Interviewer: The target is a TetR family transcriptional regulator from Flavobacteriia, possibly just one domain of it: MTRKKQILQTAALLFKERGYSAVTMRDLAAAMDMKAASLYNHISGKQEILATLILEVAHEFTTGMDAVELDDKSAFAKAEQLILLHIKIALEYTNALAVLNTDWMHLEGAAYQEYILLRKTYELDFKKILQSGISTGEFKNISVETMLFNLLSTLRSIYLWIPKKSATEVADLKKELPQILLTGISS

The starting design is a 67-residue minibinder: SRAEIEKALRRGAVLLAMESDETDEAGARALIREYLEAVGAPDVDPELFEELVRRYLRFGKRKLEQR

The predicted pose of the binder on its target:
């Protein structure tokens, strides 16, 4: 693992625990047992760290949505794949996903614009899958906005409790959460 | 690593879409080809090339819809 990756991992944990605004470069240097000057050999500042953490996770969601769109599957099956994608990312990017959820508004400049475009595109693509399911009769003919709100409210909250789960509980969640979330909207 | 290069290329397609208003598929293919040459990756796998073109077109469309 490169030194930059070690810095990013430690920063993600500190941002998650204390919030982006409360963590200084000096705090990060102390947590790394480094001088602050040595950190600056690898990164330009706190904003670069925040942008790197958030955009890596946002692009994982984007790549996952791309894969779902390529599958020739029903809207129901695609919605299941997206629920599993959220669980996977919550497991793989535990701290960075928490930072994305709590600190995205601290992004500046081009990084902020990139994140907003990625987030909005993901939401619109999810909505299109739901609308497709309404059109085919797989989903109830009710507000797609309400369906999206219900699904994303749950999926964007799982980062708070998935890390506390055993491997057995995660396996059960992967099986059960799609059924719980999709039964209420299925025709 | 190869995985890191591919991640960078995928992000690059989005960044290119943020900067360009080209919406034609043939034009998008030309832009992606030029981008790949500029970053020293002209021989990407054909499946990845098609993925980058689709990503460019999708995000370009979304960007224009938000104007």
């Amino acid at each position: 693992m490169t030194r930059k990756k070690q810095i990013l991992q430690t920063a993600a944990l500190l941002f998650k625990e204390r919030g982006y605004s409360a963590v200084t470069m000096r705090d990060l240097a102390a947590a790394m047992d480094m001088k602050a000057a040595s950190l600056y050999n690898h990164i330009s500042g706190k904003q670069e760290i925040l942008a790197t953490l958030i955009l890596e996770v946002a692009h994982e969601f984007t790549t996952g949505m791309d894969a779902v769109e390529l599958d020739d599957k029903s809207a129901f099956a695609k919605a299941e794949q997206l629920i599993l994608l959220h669980i996977k990312i919550a497991l793989e990017y535990t701290n960075a996903l928490a930072v994305l959820n709590t600190d995205w508004m601290h992004l500046e400049g081009a990084a902020y614009q990139e994140y907003i475009l990625l987030r909005k595109t993901y939401e619109l693509d999810f909505k299109k899958i739901l609308q497709s399911g309404i059109s085919t009769g797989e989903f109830k003919n009710i507000s797609v906005e309400t369906m999206l709100f219900n699904l994303l409210s749950t999926l964007r909250s799982i980062y708070l409790w998935i890390p506390k789960k055993s491997a057995t509980e995660v396996a059960d969640l992967k099986k059960e959460l799609p059924q719980i979330l999709l039964t209420g909207i299925s025709s | 690593s190869r995985a890191e290069i591919e991640k960078a290329l995928r992000r690059g397609a989005v960044l290119l879409a943020m900067e360009s208003d080209e919406t034609d598929e043939a034009g998008a293919r030309a832009l992606i080809r030029e981008y790949l040459e500029a970053v020293g990756a002209p021989d990407v796998d054909p499946e990845l090339f098609e993925e980058l073109v689709r990503r460019y077109l999708r995000f370009g469309k979304r960007k224009l819809e938000q104007r």

How does it sit?

Designer: Its first and third helices lie against a mostly helical surface. Binder K7, R11, R55 and R58 form salt bridges with target acids, while V14, M18 and F59 cover a patch around target L117 and L118. Structures and effects on binding are all model predictions, with no assay behind them.

Interviewer: The first mutant carries binder substitutions E4R, R10K, R11E and R58K. What happens?

Designer: Predicted affinity decreases. Charge reversal costs two salt bridges: binder position 4 now places a positive charge beside target K5, and position 11 loses target E114. Binder K58 retains its salt bridges but stops touching target T121.

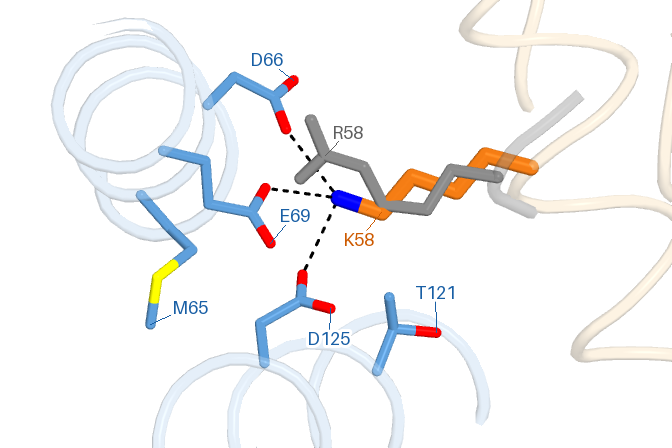
R58K near target D66, E69, T121 and D125, with the old side chain gray, the new one orange and target residues blue. Dashes in these pictures mark polar contacts in a single prediction; only those that persist from model to model count as bonds in the text.

Interviewer: What about R10V, M18D, R55F and Q66V?

Designer: They are expected to reduce affinity sharply, and no reliable pose emerges. Plausibly, aspartate is a poor replacement for binder M18 beside target E114 and L117, and phenylalanine cannot reproduce binder R55's salt bridge to target D66.

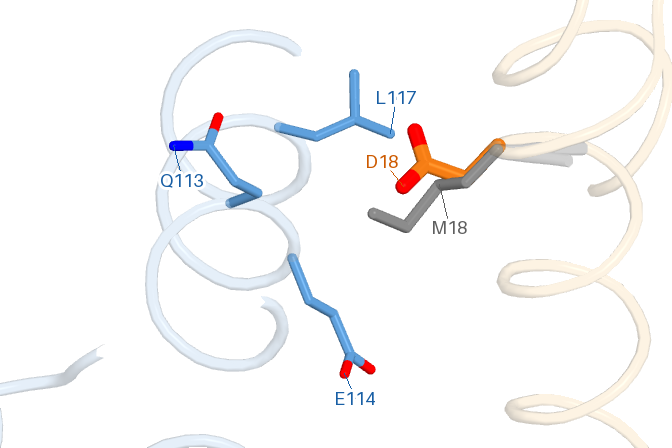
M18D, overlaid on the earlier pose, with target Q113, E114 and L117.

Interviewer: And L15F, M18W and R55L?

Designer: These are computed to be highly unfavorable, again without a trustworthy pose. Larger rings might crowd target E114, which binder L15 and M18 both touch, but the loss of binder R55's charge could also be responsible.

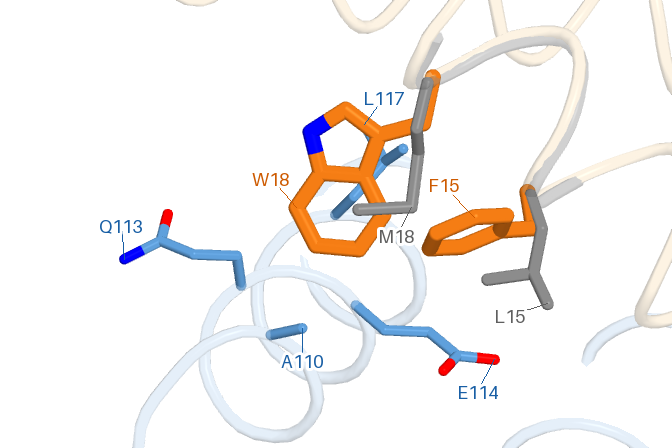
L15F and M18W, overlaid on the earlier pose, with target A110, Q113, E114 and L117.

Interviewer: How do G12A, E51Q, K63Y and Q66M fare?

Designer: Predicted affinity increases, making this the incumbent. Binder Y63 rests on target L117, which the lysine only grazed, and binder M66 adds target I116 and L117 to the existing K120 contact. Binder Q51 removes a negative charge near target D66, while A12 makes no lasting contact. Better nonpolar coverage and less repulsion may both contribute.

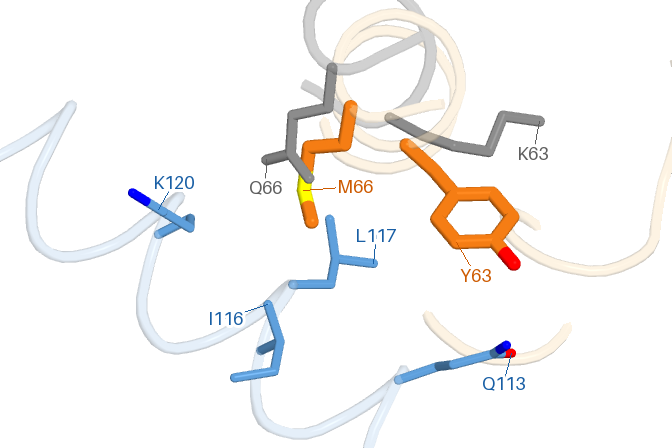
Q66M and K63Y with target Q113, I116, L117 and K120.

Interviewer: From that design, what do R11D and Y63H do?

Designer: Predicted affinity decreases steeply. Binder D11 gains a hydrogen bond to target H59 but forfeits arginine's salt bridge to target E114. Binder H63 still touches target L117, so the charge reversal seems the likelier cause.

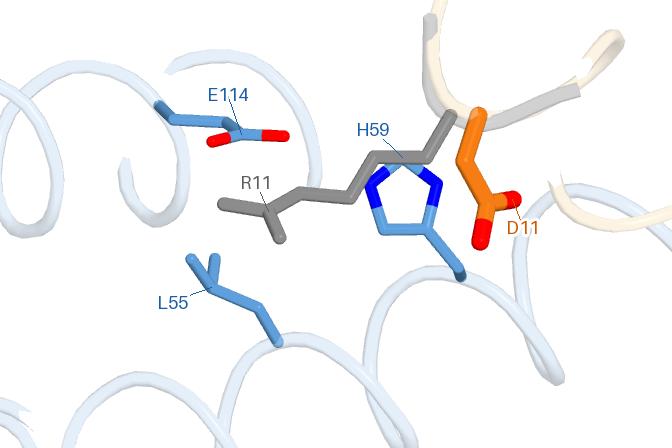
R11D with target L55, H59 and E114.

Interviewer: What of K7R, F59Q and R62K?

Designer: The combination is computed to be unfavorable. Binder K7 bridged to target E56 and E60 and hydrogen-bonded to Y93, whereas arginine only brushes E60. Binder Q59 hydrogen-bonds to target T121 but gives up T62, L117 and L118. Binder K62 picks up target L117, apparently without compensating.

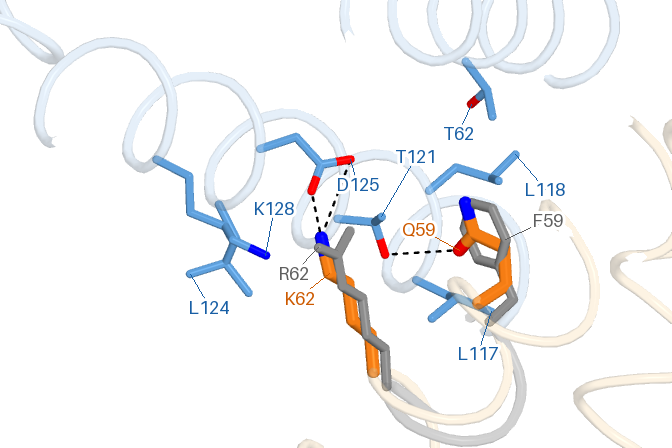
F59Q and R62K with target T62, L117, L118, T121 and L124.

Interviewer: Suppose the substitutions are R58I, F59E and Y63D?

Designer: That is expected to reduce affinity greatly, and the pose becomes uncertain. Isoleucine cannot maintain binder R58's salt bridges to target D66 and E69, and two acids replace rings that covered target L117. Burying charge there is probably costly.

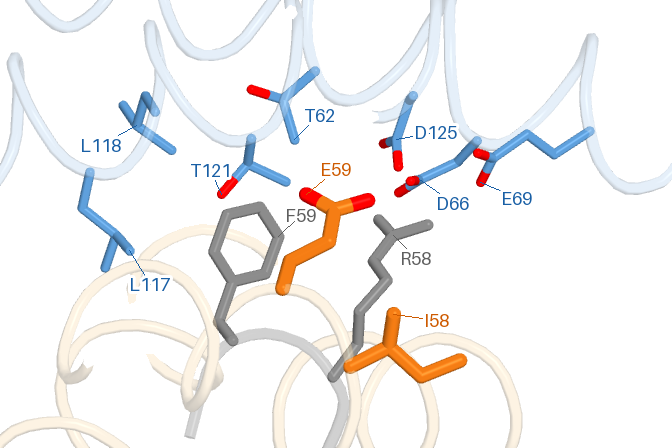
F59E and R58I, overlaid on the earlier pose, with target D66, E69, L117, L118 and T121.

Interviewer: And A3E, F59H and G60K?

Designer: They are expected to enhance affinity, and all three carry forward. Binder H59 keeps target L117 and T121 but lets go of T62 and L118, while binder R58 settles against target T121. Binder E3 and K60 have no persistent target contact, so the contacts offer no clear explanation.

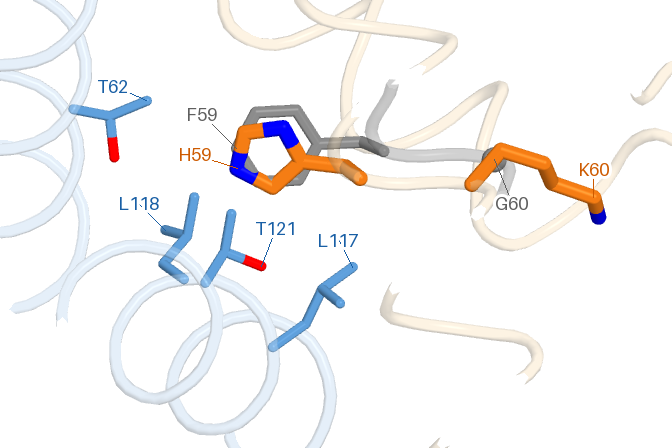
F59H and G60K with target T62, L117, L118 and T121.

Interviewer: What comes of A8M, E22V and E34S?

Designer: A large decrease in predicted affinity. None of these positions steadily touches the target, before or after. Binder Q51 gains target L70 and binder L15 loses target E114, which hardly accounts for it. An effect on the binder's own fold is conceivable.

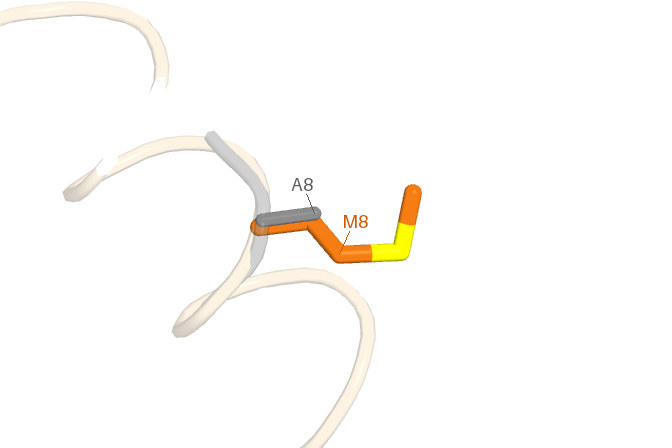
A8M, with no target residue near enough to draw.

Interviewer: How about L15F, R54G, R55S and R58H?

Designer: This mutant is computed to be strongly unfavorable and has no dependable pose. It removes binder R54, which lay against target L70, along with R55 and R58, which between them paired with target D66, E69 and D125. That acidic cluster probably needs positive partners, and glycine may also weaken the helix.

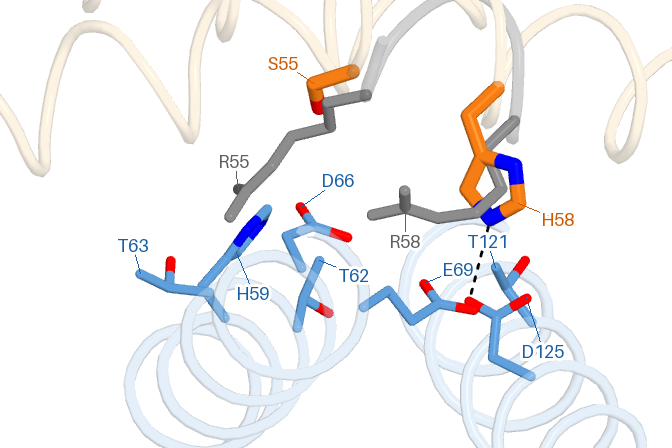
R58H and R55S, overlaid on no other design, with target T63, D66, E69 and D125.

Interviewer: And R11I, Q51T and H59N?

Designer: Predicted affinity decreases drastically, with no convincing placement of the binder. Isoleucine cannot form binder R11's salt bridge to target E114, and asparagine may cover target L117 and T121 less well than histidine does.

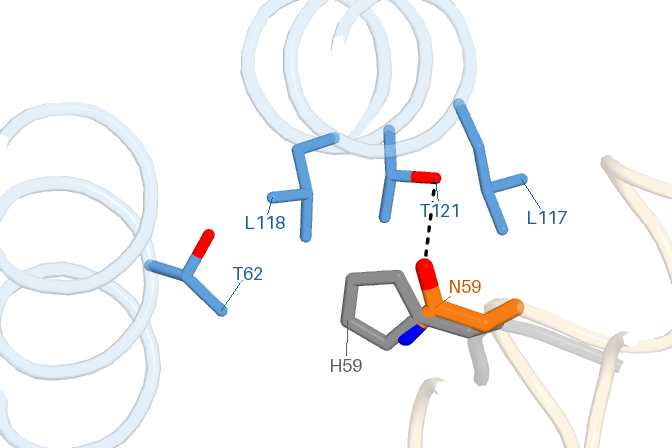
H59N with target T62, L117, L118 and T121.

Interviewer: What do E3S, H59L and K61R do?

Designer: They are expected to reduce affinity. Binder L59 touches target L117 and T121 just as histidine did, and S3 stays out of contact. Binder R61 escapes the like charge of target K128, but binder R62 approaches it instead. These shifts leave the result largely unexplained.

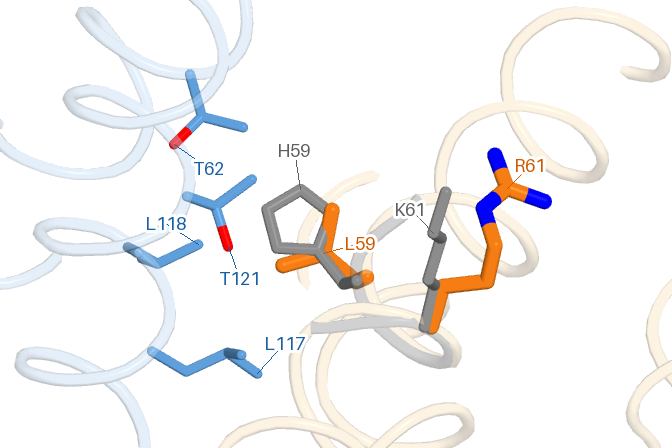
H59L and K61R with target T62, L117, L118 and T121.

Interviewer: What about K7R, R55F, R58M and Y63R?

Designer: Together they are computed to be very unfavorable, and the pose is unresolved. Binder positions 55 and 58 both lose the charge that paired with target D66. Phenylalanine and methionine offer bulk, but probably cannot satisfy an acidic patch.

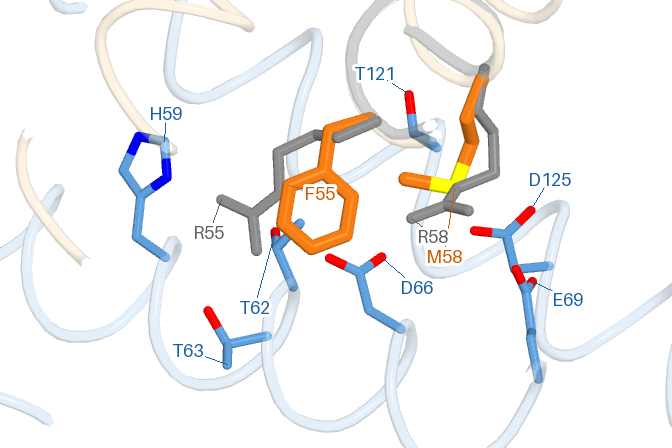
R58M and R55F, overlaid on the earlier pose, with target T63, D66, E69 and D125.

Interviewer: And R11S, R54W and R55T?

Designer: Predicted affinity decreases by a wide margin. Binder S11 hydrogen-bonds to target H59 and E114 but has no salt bridge. Binder T55 loses target T62, T63 and D66, and binder W54 lies on target D66 instead of L70. Binder K7's bridge to target E60 also disappears. Neutral contacts seem a poor trade for these charge pairs.

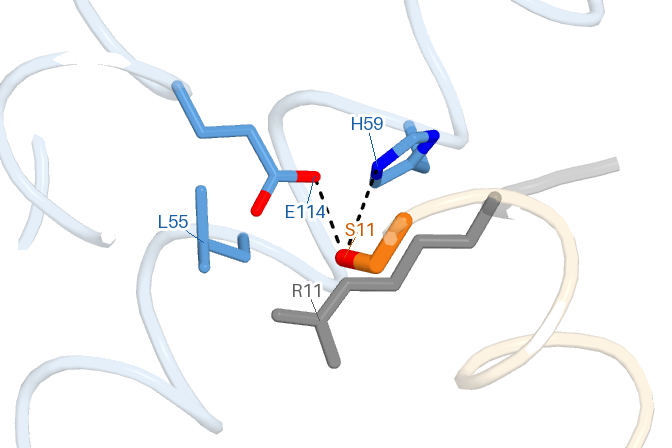
R11S with target L55, H59 and E114.

Interviewer: How do I5V, Q51E, H59F and Y63R turn out?

Designer: The set is expected to reduce affinity. Binder F59 regains target T62 and L118, but binder E51 restores the like charge near target D66, and binder R63 scarcely reaches target L117, where tyrosine rested. Binder V5 makes no steady contact. The losses may outweigh the ring's wider reach.

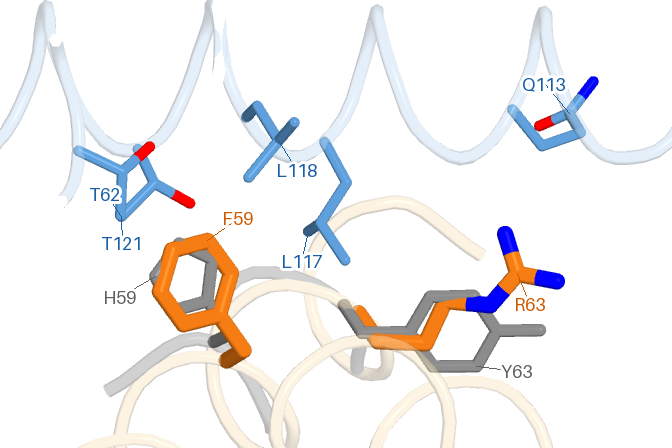
H59F and Y63R with target T62, Q113, L117, L118 and T121.

Interviewer: And E22V with A38R?

Designer: The pair is computed to be favorable and becomes the incumbent. Neither binder position, 22 in a loop or 38 in the second helix, steadily contacts the target, and binder R62 loses target L117, so contacts do not explain the gain. E22V also appeared with A8M and E34S, suggesting that its companions matter.

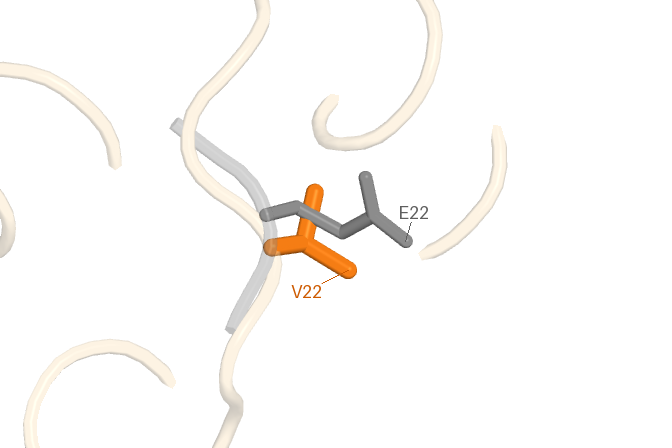
E22V, with no target residue close enough to show.

Interviewer: Which design is best overall?

Designer: That last mutant, which carries A3E, G12A, E22V, A38R, E51Q, F59H, G60K, K63Y and Q66M. Its predicted affinity increases greatly over the start, and its interface is modelled with confidence: SREEIEKALRRAAVLLAMESDVTDEAGARALIREYLERVGAPDVDPELFEQLVRRYLRHKKRYLEMR

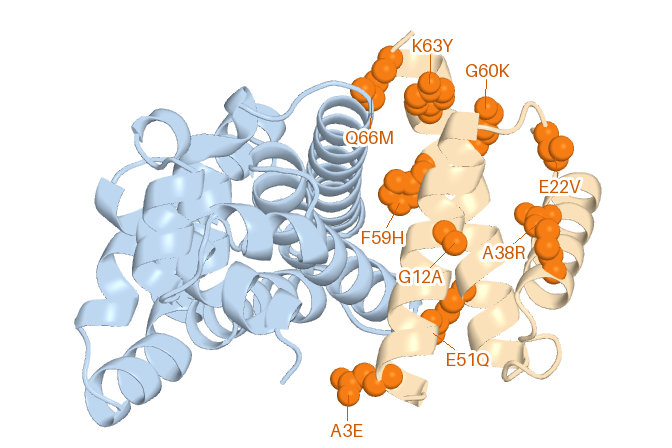
The final complex, with the target pale blue, the binder pale orange and side chains that differ from the start as orange spheres.

Interviewer: So what does this target want from a binder?

Designer: The predictions favor positive side chains facing its acids: binder K7 at target E60, R11 at E114, R55 at D66, and R58 at D66, E69 and D125. They also favor covering the patch around target L117 and L118 with nonpolar binder V14 and M18, rings at 59 and 63, and methionine at 66. The best design has histidine at 59, tyrosine at 63 and neutral glutamine at 51.

They argue against removing the arginines at binder 11, 55 and 58, or placing acids beside target E114, D66 or L117. Since substitutions always came in groups, each of these preferences remains an inference.